The target is a sulfurtransferase from Bacillaceae.

Target sequence: MKGIHCIKKNKLKDSTIIVLDIRDYNETSKYPEDYTLNIPLAYLKRFYMEIPQGKIHVIAEDNLELNLGLRFLIKKGFTINSFELTKYPCTVNQKKRMLDHGV

Starting nanobody, numbered sequentially along the chain: EVQLLESGGGEVQPGGSLRLSCAASGFTISSYYMSWYRQAPGKQREWVSTITRSGRTYYAESVKGRFTISRDNAKNTLYLQMSSLRAEDTAVYYCAASEPGGWISEAVKYWGQGTLVTVKP

Predicted structure:
Amino acid sequence: MKGIHCIKKNKLKDSTIIVLDIRDYNETSKYPEDYTLNIPLAYLKRFYMEIPQGKIHVIAEDNLELNLGLRFLIKKGFTINSFELTKYPCTVNQKKRMLDHGV
Amino acid sequence: EVQLLESGGGEVQPGGSLRLSCAASGFTISSYYMSWYRQAPGKQREWVSTITRSGRTYYAESVKGRFTISRDNAKNTLYLQMSSLRAEDTAVYYCAASEPGGWISEAVKYWGQGTLVTVKP
């Protein structure tokens, strides 16, 4: 996770970045985004080949979900641009969480 | 009744072009993620391309630069323009409509019947 920064997807300037939401369908179905690809973490092994190639912004609920998703995606050769946690803001809490988890 | 009807398949030489159409009835395609999938004999179905509700397009790496997905909302019709066709593009091509939130094959709500594309060696 080194060099991968937290950012909100509405602050992404590059429209070619693929927004990948790895949360469960129950969490995403209430607020669907037009440009977000939703593949729950449990489904990534089966469906990662349906992810377009390119830079990826990952949306996850918490650090555990994020870390599992990032490890899988990086192992499969995806380029991770950034991430976002829906439980925590990208400001003070993100800096604290990275230090607490050694990233 | 919801229906997706593909057409435009056929036989073509390598390097040739085809345009596939998928006429939709019973729903409005601009409210769905619309996709093309394909299945070659003896292989698993694979994702080809998607157009989102706002019109963003995505392509599998194997077809990027050769295929173009588009739609005509007034005709409620999805298209796939295929060019520089290769033998490995031989497959049955399926039109698919997915609920908001994603287009992976498990999330497809409606499937078409398929149209055969054969690229002769």

All structures and binding effects described here are predicted by computer, and none has been measured.

## Trial 1

The binder's Tyr33, in CDR1, hydrogen-bonds to the backbone of target Glu33 and Asp34, while Gly102, in CDR3, only grazes target Thr36, Leu37 and Asn38. What does Tyr33→Val + Gly102→Arg do?

The predicted effect is large and positive, and this becomes the working design. Val33 gives up the hydrogen bonds, but Arg102 lies against target Tyr25 and hydrogen-bonds to target Thr28. That added reach may explain the gain, though neither substitution is tested alone.

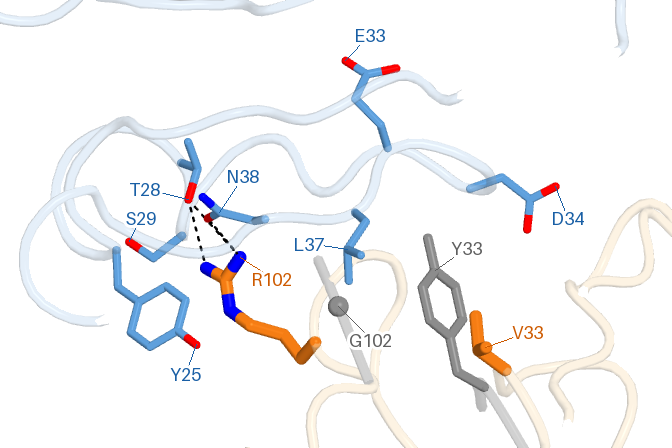
Gly102→Arg and Tyr33→Val near target Tyr25, Thr28 and Asp34, with old side chains gray, new ones orange and target residues blue. The close-ups each come from a single predicted structure, whose polar contacts are dashed; the discussion ignores those that don't recur across predictions.

## Trial 2

Arg102 touches target Tyr25 and Thr28, and nearby in CDR3, Ile104 rests on target Ile39, Phe47 and Glu50. How does Arg102→His + Ile104→Phe fare?

It is superior by the score and is carried forward. His102 settles against target Asn38, and Phe104 spreads across target Tyr25, Asn38, Ile39, Pro40, Tyr43 and Phe47. A broad ring plausibly suits this largely nonpolar patch, although the credit belongs to the pair.

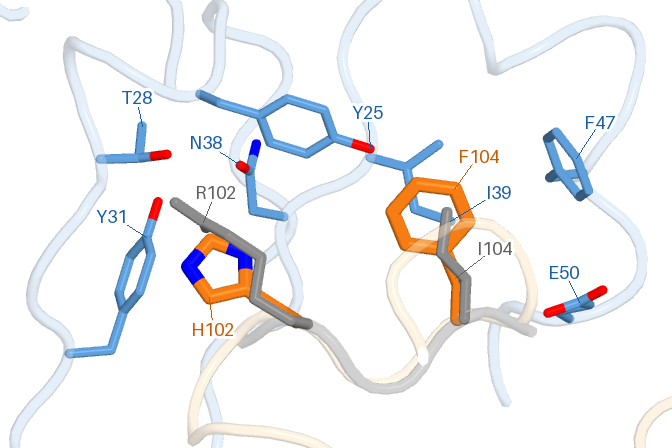
Ile104→Phe and Arg102→His beside target Tyr25, Asn38, Ile39 and Phe47.

## Trial 3

In CDR3, Gly101 shares a backbone hydrogen bond with target Asn38, and Ser105 hydrogen-bonds to target Glu50 through both backbone and side chain. What follows from Gly101→Gln + Ser105→Trp?

The variant is far inferior by the score and cannot be placed reliably on the target. Both substitutions enlarge small residues that approach the target closely, so crowding is a reasonable guess.

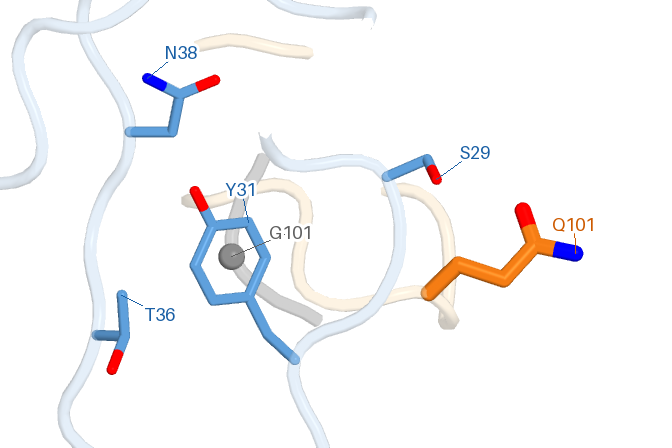
Gly101→Gln, overlaid on the working design's pose, near target Thr36 and Asn38.

## Trial 4

Ser54 in CDR2 hydrogen-bonds to target Asp34, Pro100 in CDR3 brushes target Tyr31, and Ser105 holds target Glu50. What is the effect of Ser54→Lys + Pro100→Gly + Ser105→Leu?

The predicted effect is strongly negative. Lys54 and Leu105 keep their backbone hydrogen bonds, and Leu105 reaches target Phe47, but the bonds from both serine hydroxyls disappear. Those losses, perhaps with a loop loosened by glycine, seem to outweigh new hydrogen bonds elsewhere.

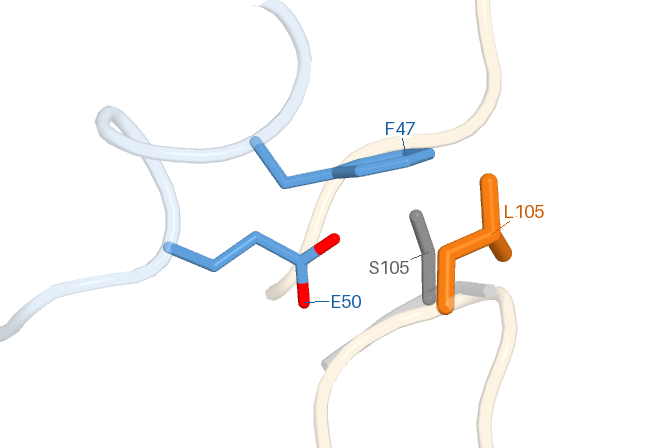
Ser105→Leu beside target Phe47 and Glu50.

## Trial 5

Arg53 in CDR2 hydrogen-bonds to the backbone of target Pro32, and Glu106 in CDR3 leans on target Tyr43 and Phe47. Where does Arg53→Ala + Glu106→Arg rank?

By the score it is far inferior, and no dependable complex emerges. Alanine cannot supply arginine's hydrogen bond, and Arg106 might be repelled by target Arg46, but there are no contacts to check either idea against.

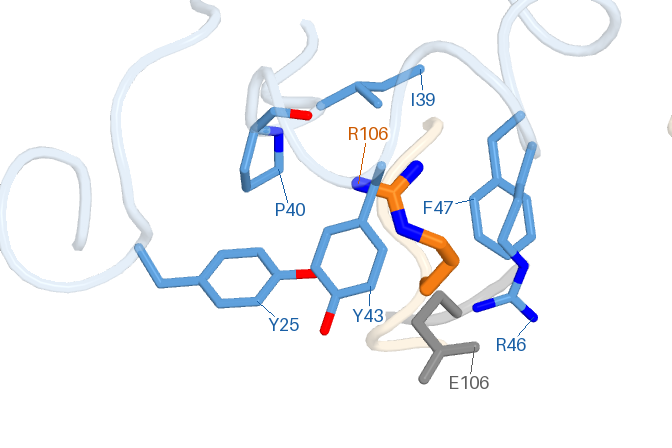
Glu106→Arg, superimposed on the working design's pose, near target Tyr43, Arg46 and Phe47.

## Trial 6

The binder's Arg53, Ser54 and Ser105 hydrogen-bond to target Pro32, Asp34 and Glu50, respectively. What happens with Arg53→Tyr + Ser54→Lys + Ser105→Asn?

A large negative effect is predicted, and the binder's placement becomes uncertain. All the new side chains can form hydrogen bonds, which suggests that length and geometry matter here as well as polarity.

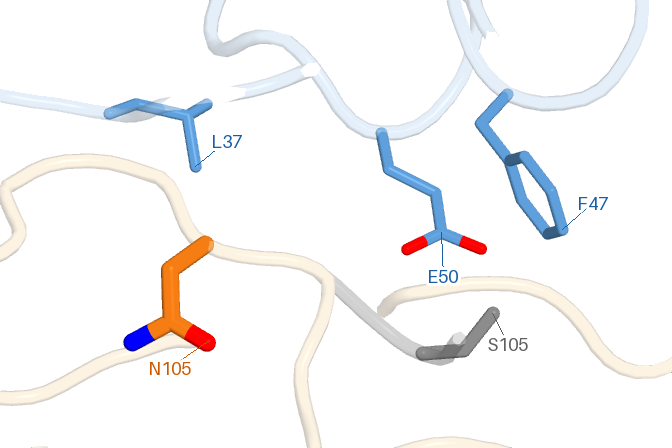
Ser105→Asn, laid onto the working design's pose, near target Leu37, Phe47 and Glu50.

## Trial 7

Ser54 bonds to target Asp34, His102 touches target Asn38, and Phe104 covers the patch around target Ile39, Tyr43 and Phe47. How does Ser54→Gly + His102→Arg + Phe104→Ser compare?

It is far inferior by the score, with no trustworthy bound arrangement. Arginine was accommodated at 102 earlier, so suspicion falls more on the loss of nonpolar bulk at 104 or of the hydroxyl at 54.

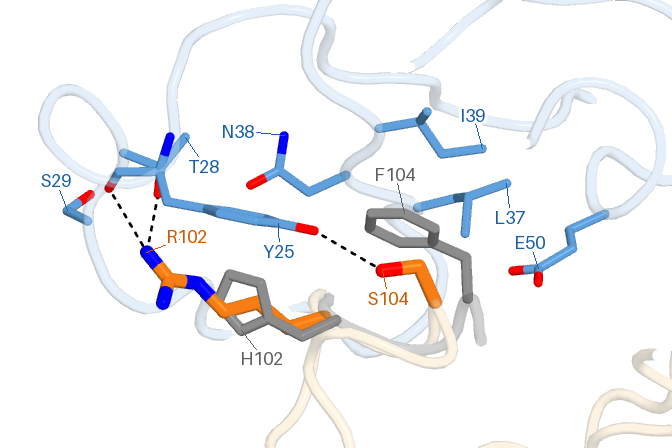
Phe104→Ser and His102→Arg with target Tyr25, Asn38 and Ile39.

## Trial 8

Gly101 and His102 both meet target Asn38, the first through a backbone hydrogen bond and the second by packing. What comes of Gly101→Asn + His102→Asn?

The predicted effect is large and negative. Asn101 preserves the backbone bond and adds contact with target Thr36, while Asn102 shifts to target Tyr25. These contacts do not explain the drop. Possibly the loop needs a backbone shape at 101 that glycine adopts most easily.

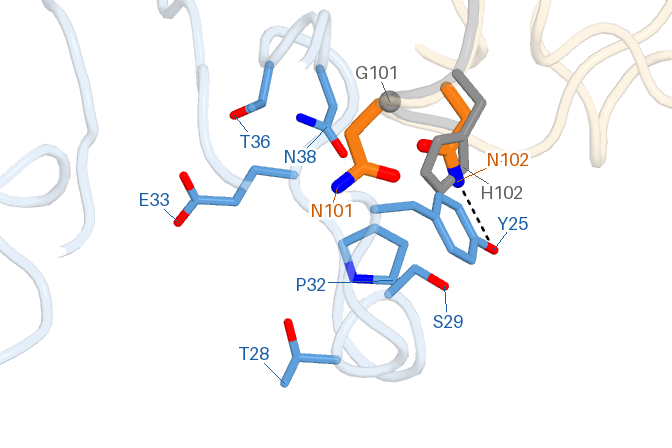
Gly101→Asn and His102→Asn near target Tyr25, Thr36 and Asn38.

## Trial 9

Arg53 bonds to the backbone of target Pro32, and Ser54 to target Asp34. How does the design respond to Arg53→Lys + Ser54→His?

The score is essentially level, and the working design stays. Lys53 makes only glancing contact with target Asp34, while His54 keeps both backbone and side-chain hydrogen bonds to it and adds packing. Histidine apparently can take over serine's role, at least in this pairing.

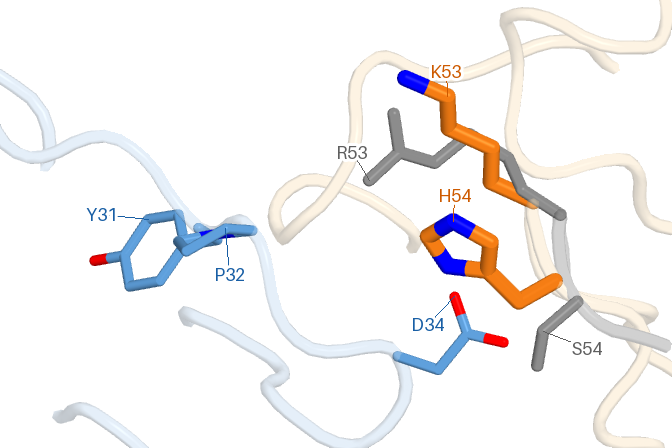
Ser54→His and Arg53→Lys beside target Tyr31, Pro32 and Asp34.

## Trial 10

Val33 has no lasting target contact, His102 touches target Asn38, and Phe104 spans the patch that includes target Tyr25, Ile39 and Phe47. What does Val33→Trp + His102→Lys + Phe104→Ile bring?

The variant is superior by the score and becomes the working design. Trp33 hydrogen-bonds to target Asp34 and presses against both it and target Leu37. Lys102 lies along target Tyr25, and Ile104 retains target Ile39, Tyr43 and Phe47. The binder's Arg53 also regains a salt bridge to target Asp34 that it lost in trial 2. Fuller enclosure of that aspartate may outweigh the smaller footprint at 104.

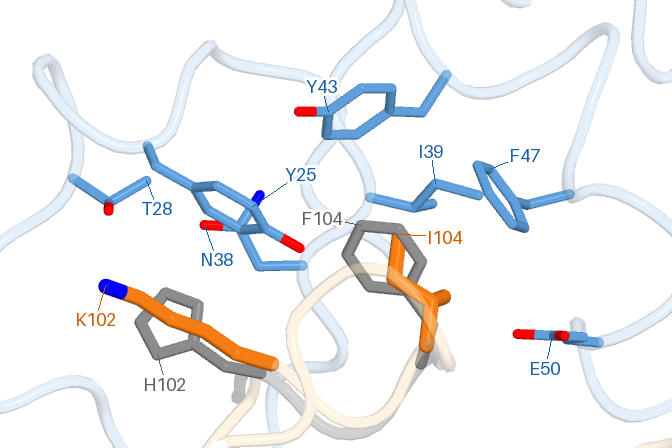
Phe104→Ile and His102→Lys against target Tyr25, Ile39, Tyr43 and Phe47.

## Trial 11

Ser54 bonds to target Asp34, and Gly101 to target Asn38. Trp103 in CDR3 nestles among target Leu37, Asn38, Ile39, Glu50 and Ile51, hydrogen-bonding to that glutamate's backbone. What results from Ser54→Lys + Gly101→Asn + Trp103→His?

The predicted effect is strongly negative, and the binding geometry is unresolved. Histidine probably underfills the tryptophan's site, but Lys54 and Asn101 have each appeared in far inferior variants, so the cause is ambiguous.

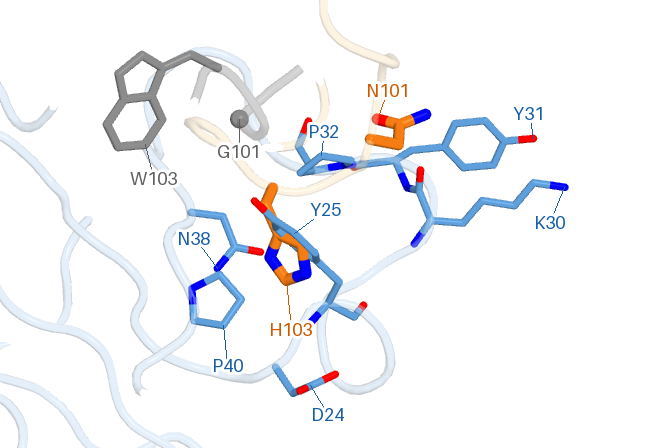
Trp103→His and Gly101→Asn, overlaid on the working design's pose, near target Tyr25, Tyr31 and Asn38.

## Trial 12

Tyr58 in CDR2 sits against target Leu37 and Pro52, and Ser105 bonds to target Glu50. How does Tyr58→His + Ser105→Asn perform?

It proves far inferior by the score, yielding no reliable complex. A smaller, more polar ring may cover the nonpolar target residues poorly, and asparagine may not reproduce serine's fit to the glutamate.

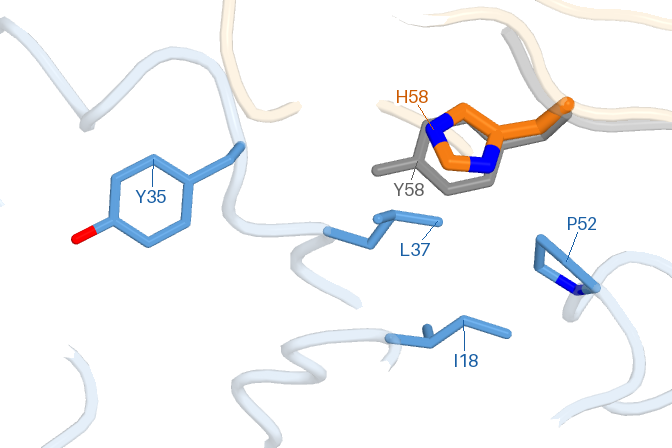
Tyr58→His, placed on the working design's pose, near target Tyr35, Leu37 and Pro52.

## Trial 13

Trp103 bridges the target loops carrying Leu37 and Ile51, Ile104 touches target Ile39, Tyr43 and Phe47, and Ser105 holds target Glu50. What happens with Trp103→Met + Ile104→Val + Ser105→Arg?

A large negative effect is predicted. Val104 keeps the same partners, but Met103 retains only target Leu37. Arg105 meets target Phe47 and keeps the backbone bond to target Glu50 while losing the side-chain one. The missing indole and hydroxyl are the likeliest costs.

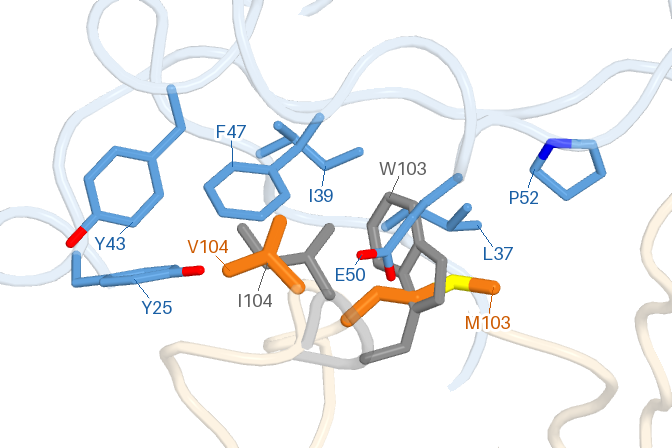
Trp103→Met and Ile104→Val among target Leu37, Ile39, Tyr43 and Phe47.

## Trial 14

Trp33 and the CDR2 residue Thr52 both hydrogen-bond to target Asp34, while Lys102 rests on target Tyr25. Where does Trp33→Tyr + Thr52→Ile + Lys102→Leu stand?

By the score it is far inferior, and its position on the target is uncertain. Isoleucine removes a hydroxyl beside the aspartate, tyrosine shrinks the ring and leucine removes a charge, any of which could contribute.

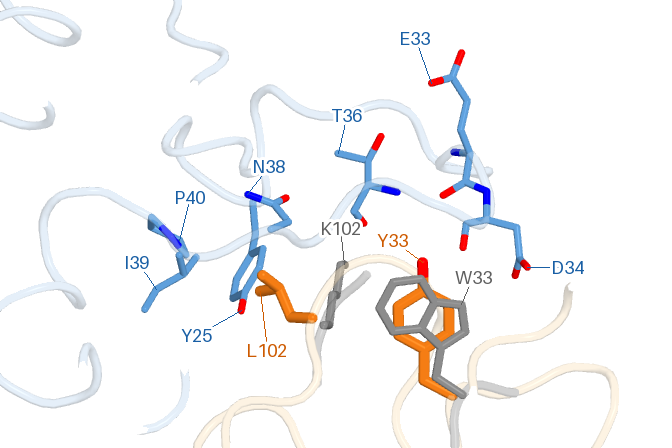
Trp33→Tyr and Lys102→Leu, superimposed on the working design's pose, near target Tyr25, Asp34 and Asn38.

## Trial 15

Trp33 touches target Leu37 and, like Thr52, bonds to target Asp34. What does Trp33→Tyr + Thr52→Ile do with Lys102 left in place?

The predicted effect is negative, though less so than in trial 14. Tyr33 hydrogen-bonds to target Asp34 and the backbone of target Glu33 and Thr36, but lacks tryptophan's packing. Ile52 contacts target Asp34 and Tyr35 without a hydrogen bond, probably a poor exchange beside a charged group. Since the two variants differ only at 102, lysine is favored over leucine there in this background.

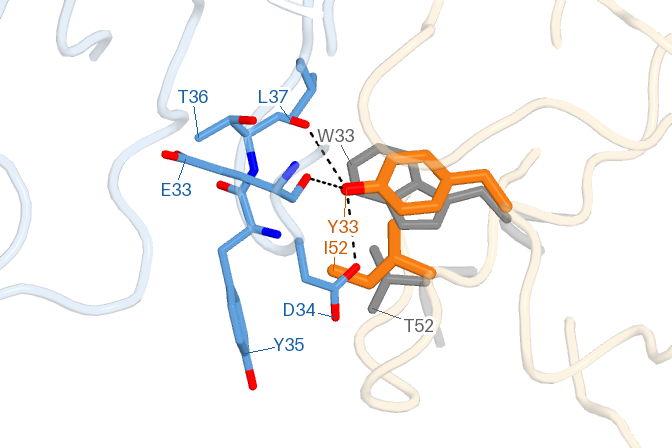
Trp33→Tyr and Thr52→Ile along the target loop from Glu33 to Leu37.

## Trial 16

Lys102 lies on target Tyr25, while Glu106 touches target Tyr43 and Phe47 and forms a salt bridge with target Arg46. How does Lys102→Trp + Glu106→Trp fare?

The variant is far inferior by the score. The tryptophans reach the same aromatic partners, but the salt bridge is gone, and the binder's Trp103 trades target Asn38 and Ile51 for Pro52. Lost charge pairing and a disturbed CDR3 fit are both plausible causes.

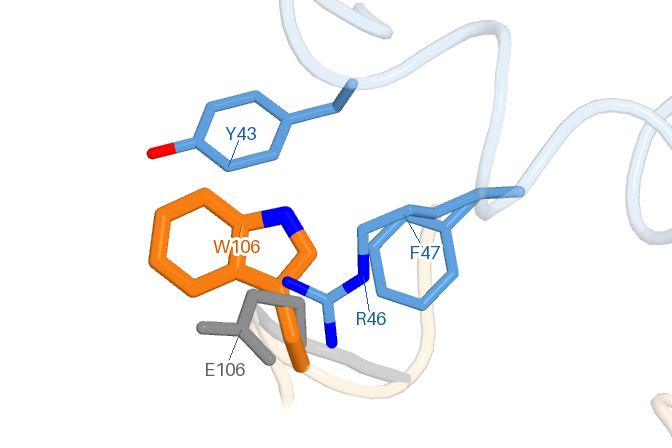
Glu106→Trp beside target Tyr43, Arg46 and Phe47.

## Trial 17

Ser54 hydrogen-bonds to target Asp34, and Lys102 contacts target Tyr25. What is the effect of Ser54→Thr + Lys102→Tyr?

The predicted effect is strongly negative. Thr54 keeps the hydrogen bonds and Tyr102 still meets target Tyr25, so the direct contacts offer little explanation. The binder's Trp103 again loses target Asn38 and Ile51, hinting that a large ring at 102 unsettles its neighbor.

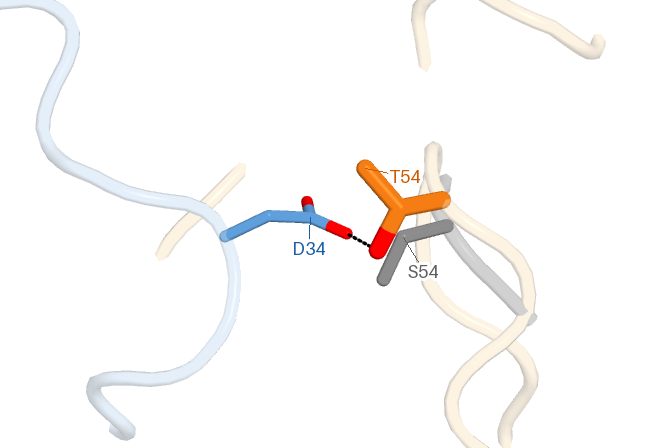
Ser54→Thr beside target Asp34.

## What the predictions favor

The best design comes from trial 10 and is far superior to the start by the score. Its net substitutions are Tyr33→Trp + Gly102→Lys.

Final sequence: EVQLLESGGGEVQPGGSLRLSCAASGFTISSYWMSWYRQAPGKQREWVSTITRSGRTYYAESVKGRFTISRDNAKNTLYLQMSSLRAEDTAVYYCAASEPGKWISEAVKYWGQGTLVTVKP

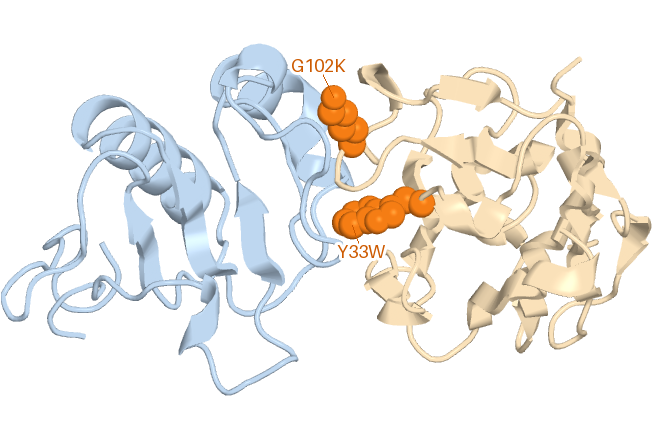
The final complex, with the target pale blue, the binder pale orange and side chains that differ from the start as orange spheres.

The predictions favor surrounding target Asp34 with hydrogen-bond donors: the binder's Trp33, Thr52, Arg53 and Ser54, with Lys53 and His54 together an even exchange. Nearby, binder Tyr58 covers target Leu37 and Pro52. The framework's Trp47 and Glu61, never varied, touch target Pro52 and Gln53, respectively.

In CDR3, they favor glycine at 101 against the backbone of target Asn38, and a long basic side chain at 102 along target Tyr25, though histidine also serves when paired with Phe104. Tryptophan at 103 and isoleucine or phenylalanine at 104 supply the main nonpolar packing, across target Leu37, Ile39, Tyr43 and Phe47. A small hydroxyl side chain at 105 suits target Glu50, and an acidic one at 106 complements target Arg46.

The predictions disfavor enlarging binder positions 101 or 105, shrinking 58 or 103, putting serine at 104, removing the hydroxyl at 52 or the acid at 106, and placing leucine, tyrosine or tryptophan at 102. Because the substitutions come in groups, most of these single-position preferences remain inferences.